# Fitting a helical minibinder to a bacterial ferredoxin

The surface this binder covers is made mostly of loops, with hydrophobic side chains lying beside acidic ones. It belongs to a bacterial ferredoxin, a small iron-sulfur protein that carries electrons. The binder, a 90-residue minibinder, meets it with its first and third helices.

Target sequence: MRGGDFEERSVGELRVRIDRTLCVGFGDCITEAPEAFVLDEGGTAVFVKPDAVERERLLRACDCCPVDAITVWNADGTQIVPAACEQVP

Starting binder: SMSPAEKFRKKLSKFKEIVLEFLEELEEELGEIVEEVKKKGDKLTPDELKELLEKARDAVKSERARHKLAKMIRGAKMLQEEERALAAQQ

Modelled complex:
């Protein structure tokens, strides 16, 4: 991760973080959940109303990022998205 | 101030950088692919990148690595589409 520039929100029991240095601006998360995300003027995803999105759709939107710019944790600190990374972050 | 073509090139370049960093974490399994990506550098097209990512997905053993590569393959497809859209505007 470069620079540690990120935006984070609590959404119910979930914690959702966008790494602004990784976001390329593909827009997959916006396509899946336009209520939750928008591109800012610099072409980086930022939050709008992520709590307006049903939980499963929000998680799909976060997981669809081709570069894994979005991380989601459960209340107990368990990482839900990305689900499959074995390597130290 | 940046043209659509310049924005595309920056997006492709950034994506390649992120992909290479991930592939290097798996260099034991993917060394030949890592070398190909480095060798082509700026000349690596979205089509070629997609093909190399597909080979990487088929080569890795970890389900987690395959999942991330599948998403990166989708990113490469989106860049293919953007490149074609830019060419069509010519």
């Amino acid at each position: 991760m470069r620079g540690g520039d990120f935006e984070e929100r609590s959404v119910g029991e979930l914690r959702v973080r966008i790494d602004r240095t990784l976001c390329v601006g593909f827009g997959d998360c916006i396509t899946e959940a336009p209520e939750a995300f928008v591109l800012d003027e610099g072409g980086t995803a930022v939050f709008v109303k992520p709590d307006a999105v049903e939980r499963e759709r929000l998680l799909r939107a976060c997981d669809c990022c081709p570069v894994d710019a979005i991380t989601v944790w459960n209340a107990d600190g368990t990482q839900i998205v990305p689900a499959a990374c074995e390597q130290v972050p | 101030s940046m043209s659509p073509a310049e924005k595309f090139r920056k997006k492709l370049s950034k994506f390649k950088e992120i992909v290479l960093e991930f592939l290097e974490e798996l260099e034991e399994e993917l060394g030949e692919i890592v070398e190909e990506v480095k060798k082509k550098g700026d000349k690596l097209t979205p089509d070629e990148l997609k093909e190399l990512l597909e080979k990487a997905r088929d080569a890795v053993k970890s389900e987690r690595a395959r999942h991330k590569l599948a998403k990166m393959i989708r990113g490469a497809k989106m860049l293919q589409e953007e490149e074609r859209a830019l060419a069509a505007q010519q």

Nothing here is measured in a lab: a computer model predicts every structure and calls the effect of every mutation. Each mutant is made from the best design so far, the parent, and compared with it.

## 1. Met78 to Glu

Met78, on the binder's third helix, rests against target Phe26 and Asp28. Does the binder hold the target better with Glu here?

Result: Yes, predicted binding is better, and this mutant becomes the parent. Glu78 still touches Phe26 but puts a negative charge near Asp28. That would normally be unfavorable, so the contacts do not explain the gain.

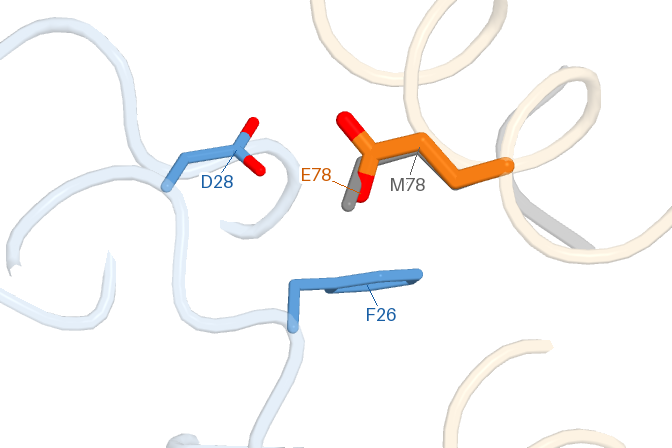
Met78 to Glu, with the old side chain in gray, the new one in orange, and target Phe26 and Asp28 in blue. Only one of the repeated predictions is pictured each time, with dashes for its possible hydrogen bonds; the discussion ignores those that don't recur across predictions.

## 2. Gly75 to Phe

Binder Gly75, a turn earlier, only grazes target Phe26 and Pro66. Is Phe likely to improve, impair or maintain binding?

Result: It likely impairs binding severely. The model can no longer place the binder with confidence, perhaps because the helix lies too close to the target to admit a ring.

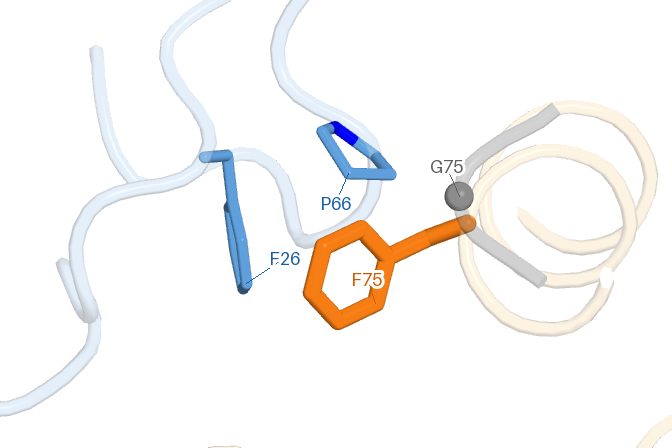
Gly75 to Phe, beside target Phe26 and Pro66.

## 3. Lys11 to Phe

On the binder's first helix, Lys11 leans on target Val24. Does changing it to Phe gain or lose affinity?

Result: It loses a great deal of predicted affinity. Phe11 keeps the Val24 contact and even reaches target Phe26, so the cost may lie in giving up a positive charge near an acidic protein.

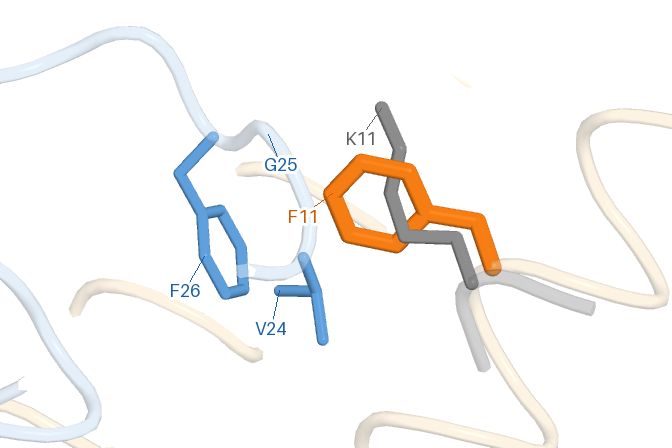
Lys11 to Phe, with target Val24, Gly25 and Phe26.

## 4. Lys68 to Glu

Lys68, on the binder's third helix, lies against target Asp68 and forms a salt bridge with it. Is the Glu mutant at least as good as the parent?

Result: No, it is predicted to fall far short. Glu68 sits near target Asp63 and Asp68, probably turning attraction into repulsion. Binder Lys71 also loses touch with target Pro66.

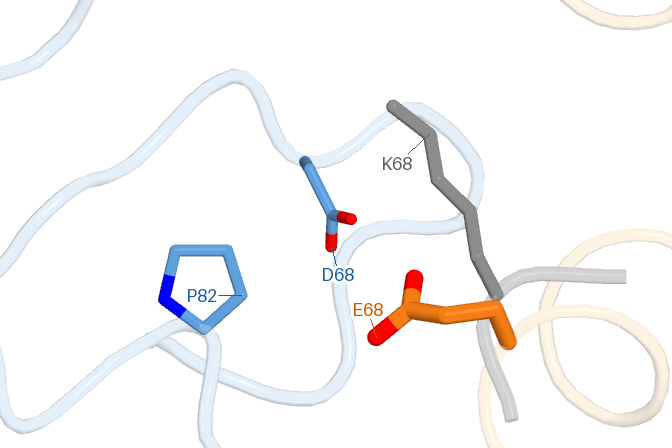
Lys68 to Glu, near target Asp68 and Pro82.

## 5. Arg74 to Lys

From the third helix, binder Arg74 makes a salt bridge to target Asp28 and a hydrogen bond to the backbone of target Cys64. Would binding suffer with Lys instead?

Result: No, it is expected to hold steady, and the parent is kept. Lys74 preserves the salt bridge but drops the hydrogen bond, and binder Lys14 loses its bond to target Thr21. The charge seems to matter more than either hydrogen bond.

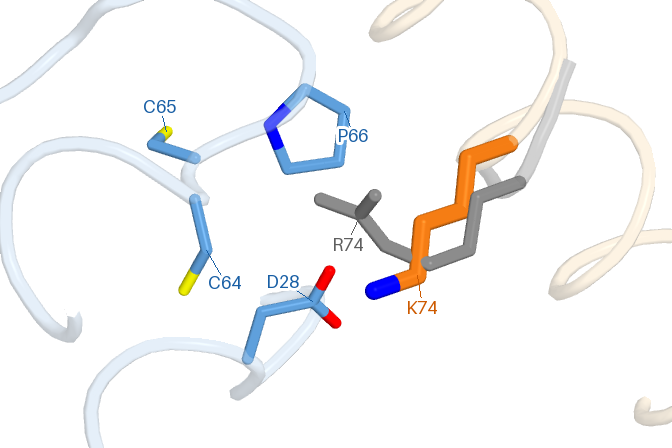
Arg74 to Lys, with target Asp28, Cys64, Cys65 and Pro66.

## 6. Leu79 to Tyr

Further along that helix, binder Leu79 sits against target Phe26. Does Tyr make for better binding?

Result: No, predicted binding is much worse, and no reliable arrangement of the complex emerges. A larger, stiffer side chain with a polar tip may not fit beside Phe26.

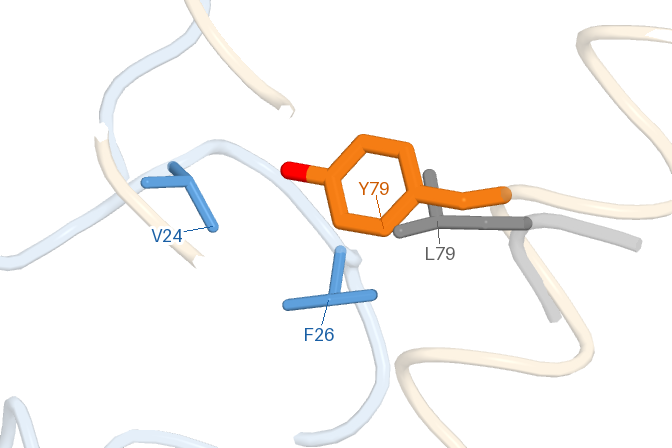
Leu79 to Tyr, alongside target Val24 and Phe26.

## 7. Gly75 to Ala

Binder Gly75 brushes target Phe26 and Pro66, and Ala adds a methyl group there. Should we expect stronger, weaker or unchanged binding?

Result: Binding is likely weaker. Ala75 makes fuller contact with both residues, and new hydrogen bonds join binder Arg64 and Lys71 to the target backbone. However, binder Arg74 loses target Asp28 and Cys64, and binder Glu78 leaves Phe26. As with Phe, the side chain appears to need room that the interface lacks.

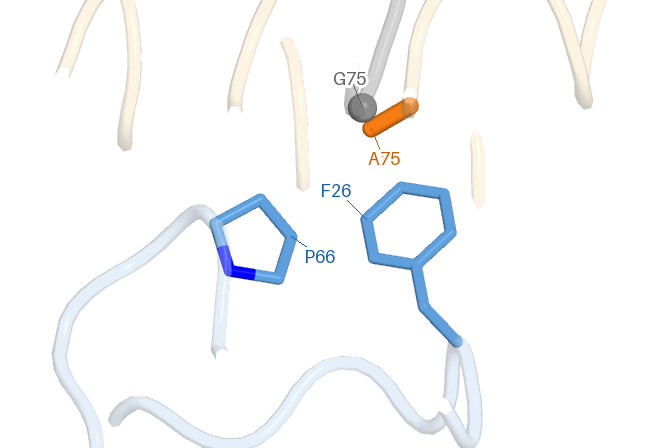
Gly75 to Ala, facing target Phe26 and Pro66.

## 8. His67 to Arg

His67, on the binder's third helix, hydrogen-bonds to target Asp63. Does the Arg mutant lose or gain affinity relative to the parent?

Result: It gains predicted affinity and becomes the new parent. Arg67 gives up that bond and only skims target Cys85. Binder Lys71 settles against Asp63, while binder Lys14 loses a bond to target Thr21. These contacts explain little, though added positive charge plausibly suits the acidic surroundings.

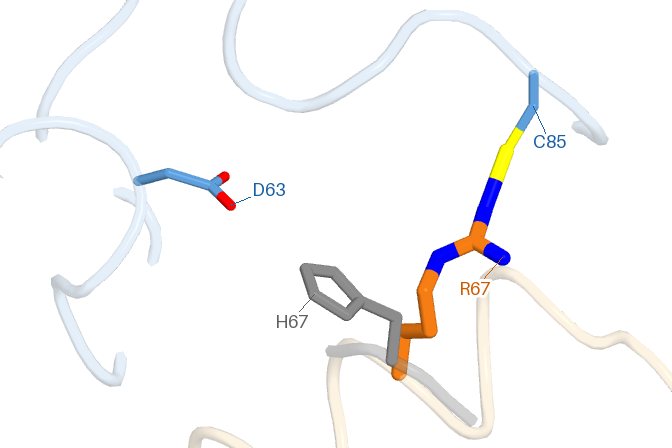
His67 to Arg, with target Asp63 and Cys85.

## 9. Pro46 to Val

Pro46, on the binder's second helix, has no lasting contact with the target. Does the Val mutant measure up to the parent?

Result: Yes, it roughly matches the parent in the prediction, but is not carried forward. Val46 also stays clear of the target, which probably explains the tolerance. Binder Arg64 loses a contact with target Glu86 at no apparent cost.

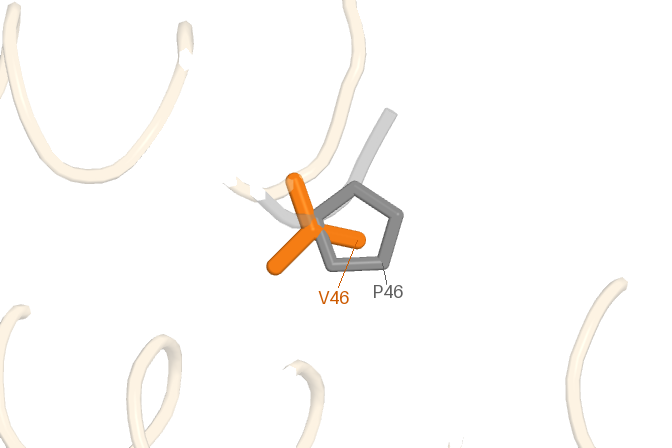
Pro46 to Val, with no target residue close enough to draw.

## 10. Ile18 to Leu

Binder Ile18, on the first helix, nestles against target Leu22 and Val67. Would swapping it for its isomer Leu hurt binding?

Result: Yes, binding is predicted to suffer. Leu18 touches the same pair, but on the third helix Arg64 and Lys71 lose their packing against target Glu86 and Asp63, respectively. Moving the side chain's branch point may alter how the binder seats.

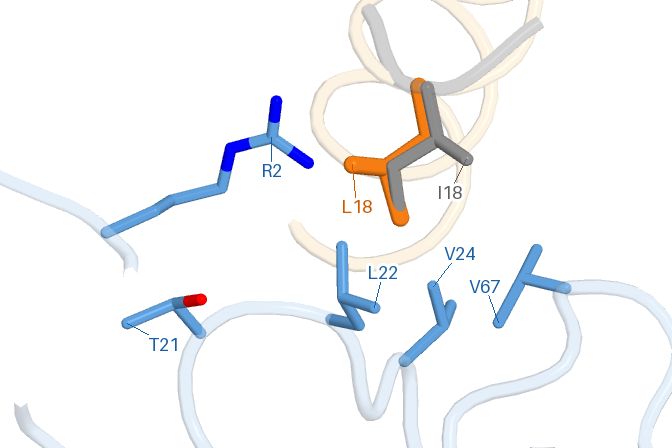
Ile18 to Leu, among target residues including Thr21, Leu22, Val24 and Val67.

## 11. Phe15 to Ala

Phe15, also on the binder's first helix, presses against target Phe26 and Val67. Is binding better with Ala?

Result: No, it is far worse in the model. Ala15 reaches only target Val24, and binder Arg64 and Lys71 again lose packing contacts. Removing the ring probably leaves a hollow in the hydrophobic part of the interface.

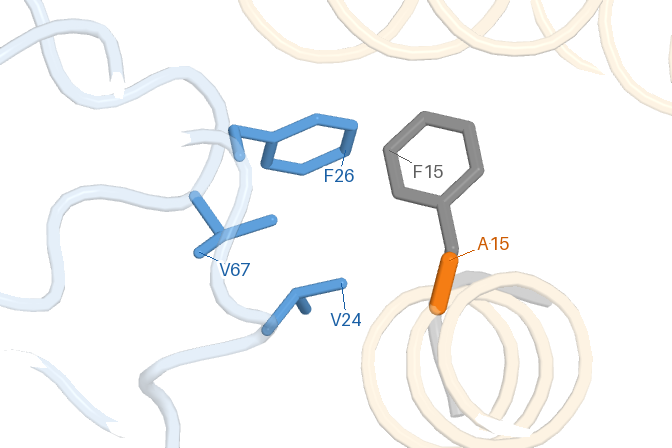
Phe15 to Ala, with target Val24, Phe26 and Val67.

## 12. Lys14 to Phe

Next door, binder Lys14 lies along target Val24 and hydrogen-bonds to the target backbone at Arg20 and Cys23. Will Phe improve, impair or maintain binding?

Result: It likely impairs binding badly. Phe14 still meets Val24, but the hydrogen bonds vanish, as does binder Arg64's contact with target Glu86. Lysine seems to do two jobs here, packing with its stem and bonding with its tip, and Phe can only pack.

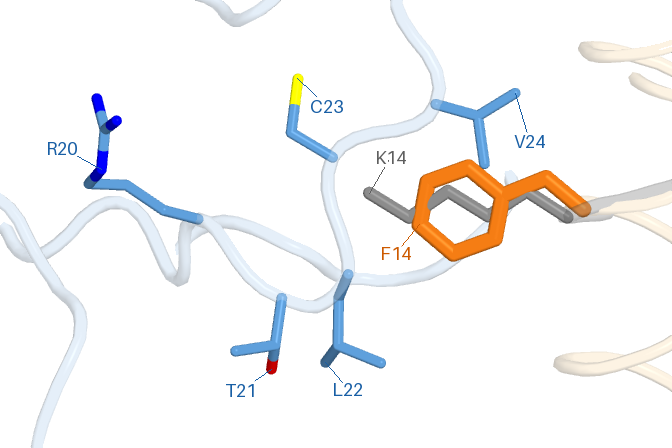
Lys14 to Phe, beside the target stretch from Arg20 to Val24.

## 13. Gly75 to Ala, with Arg67 present

The parent now carries Arg67, and its Gly75 still lightly touches target Phe26 and Pro66. In this setting, does Ala gain or lose affinity?

Result: Computed affinity drops sharply. Ala75 again contacts both residues, and binder Glu78 again comes off Phe26, while other contacts are gained and lost around the interface. Crowding remains the likeliest cause.

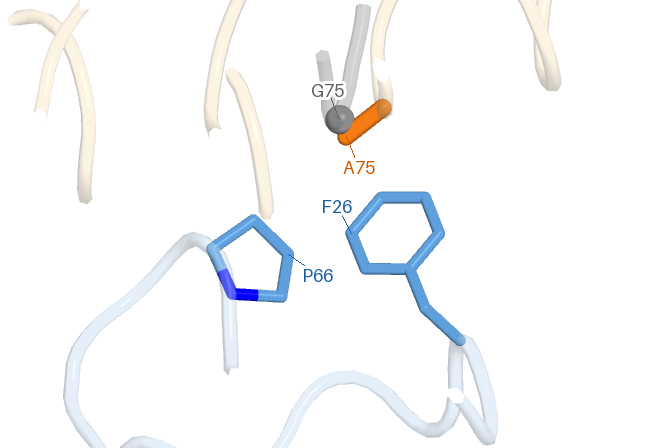
Gly75 to Ala in the Arg67 parent, with target Phe26 and Pro66.

## 14. Phe15 to Asp

Binder Phe15 lies against target Phe26 and Val67. Can a mutant with Asp there at least equal the parent?

Result: No, the prediction puts it far behind, with no dependable placement on the target. A short, charged side chain is presumably a poor partner for two hydrophobic residues.

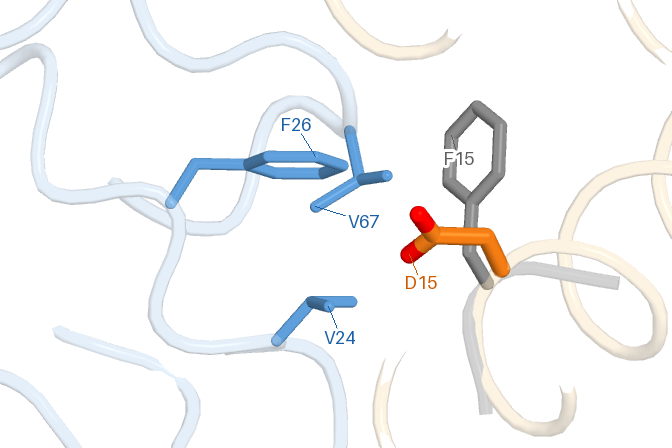
Phe15 to Asp, laid onto the parent's pose, with target Val24, Phe26 and Val67.

## 15. Phe15 to Tyr

Tyr adds a hydroxyl to the ring that binder Phe15 holds against target Phe26 and Val67. Would binding suffer?

Result: Yes, modelled binding suffers greatly. Tyr15 keeps both partners, and only binder Arg64's contact with target Glu86 goes, so the contacts hardly account for the drop. Burying a hydroxyl may be costly: together with Ala and Asp, this suggests a site that needs both bulk and a nonpolar surface.

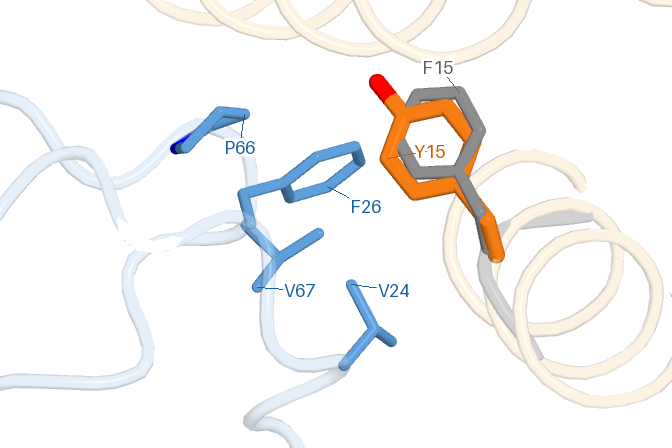
Phe15 to Tyr, with target Val24, Phe26, Pro66 and Val67.

## 16. Ala70 to Arg

Ala70 is on the binder's third helix and makes no consistent contact with the target. Does Arg here give better binding?

Result: Yes, predicted binding is better, and this mutant takes over as parent. Arg70 finds no regular partner either. However, binder Arg67 now bonds to the backbone of target Ala83 and rests on Cys85, and binder Lys14 regains target Thr21, while binder Arg64 and Lys71 shed some packing. The benefit looks indirect, possibly a longer-range attraction to the acidic target.

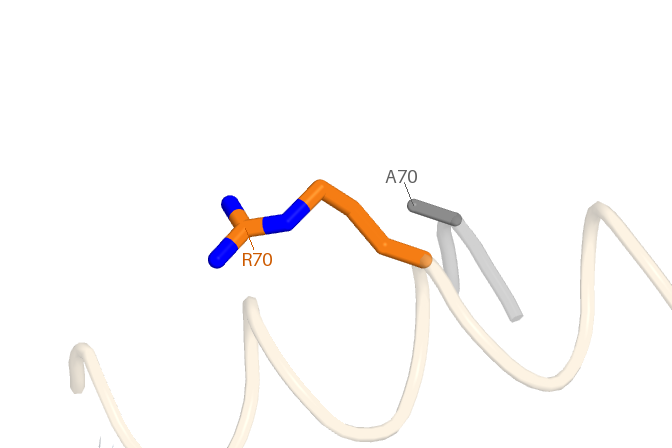
Ala70 to Arg, with no target residue near enough to show.

## 17. Lys11 to Asp

Binder Lys11 still leans on target Val24. Is Asp likely to strengthen binding, weaken it or leave it alone?

Result: It likely weakens binding a great deal. Asp11 still touches Val24, but binder Arg67 loses its bond to target Ala83. Both Phe and Asp keep the local contact yet fare badly, which points to the lost positive charge.

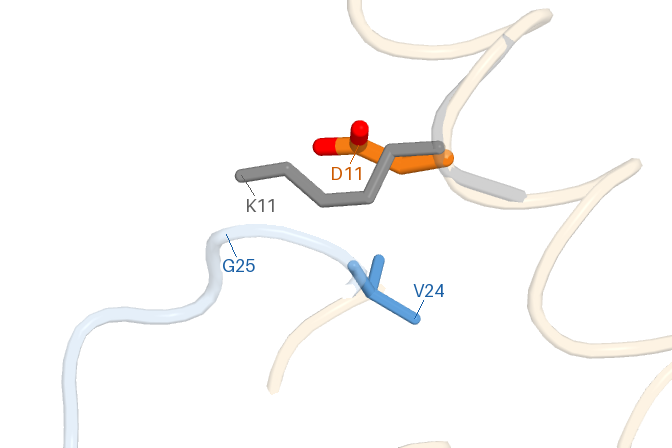
Lys11 to Asp, next to target Val24 and Gly25.

## What this target wants from a binder

The best design is mutant 16, which combines Met78 to Glu, His67 to Arg and Ala70 to Arg. It is predicted to bind far better than the starting design, and its interface is modelled with confidence.

Final binder: SMSPAEKFRKKLSKFKEIVLEFLEELEEELGEIVEEVKKKGDKLTPDELKELLEKARDAVKSERARRKLRKMIRGAKELQEEERALAAQQ

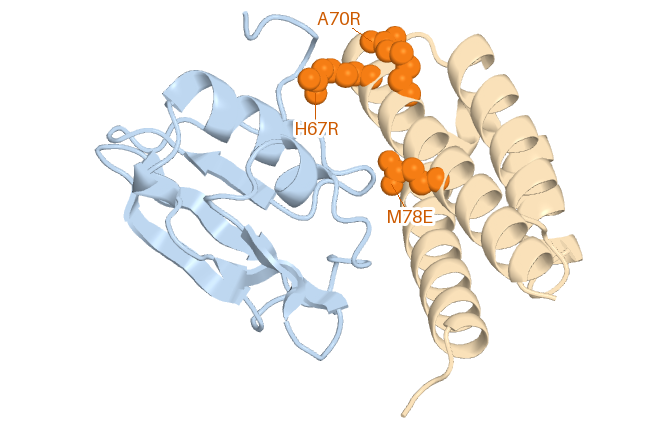
The final complex, with the target in pale blue, the binder in pale orange and the side chains that differ from the start as orange spheres.

The predictions favor a closely fitted hydrophobic center: binder Phe15 against target Phe26 and Val67, binder Ile18 against target Leu22 and Val67, and binder Leu79 against Phe26. Binder position 75 does best as Gly, apparently letting the helix lie close to target Phe26 and Pro66.

Around that center, they favor positive side chains. Binder Lys11 and Lys14 both touch target Val24, and Lys14 also bonds to the loop's backbone. In the final model, salt bridges run from binder Arg67 to target Asp63, Lys68 to Asp68, Lys71 to both of those, and Arg74 to Asp28. Lys serves about as well at 74, and Arg70 helps without a direct contact. Binder Glu78 is the unexplained exception, preferred to Met despite its acidic neighbor on the target.

The models argue against replacing the lysines at binder positions 11, 14 and 68, adding a side chain at 75, or reshaping the hydrophobic residues at 15, 18 and 79, where even Phe to Tyr or Ile to Leu costs predicted affinity.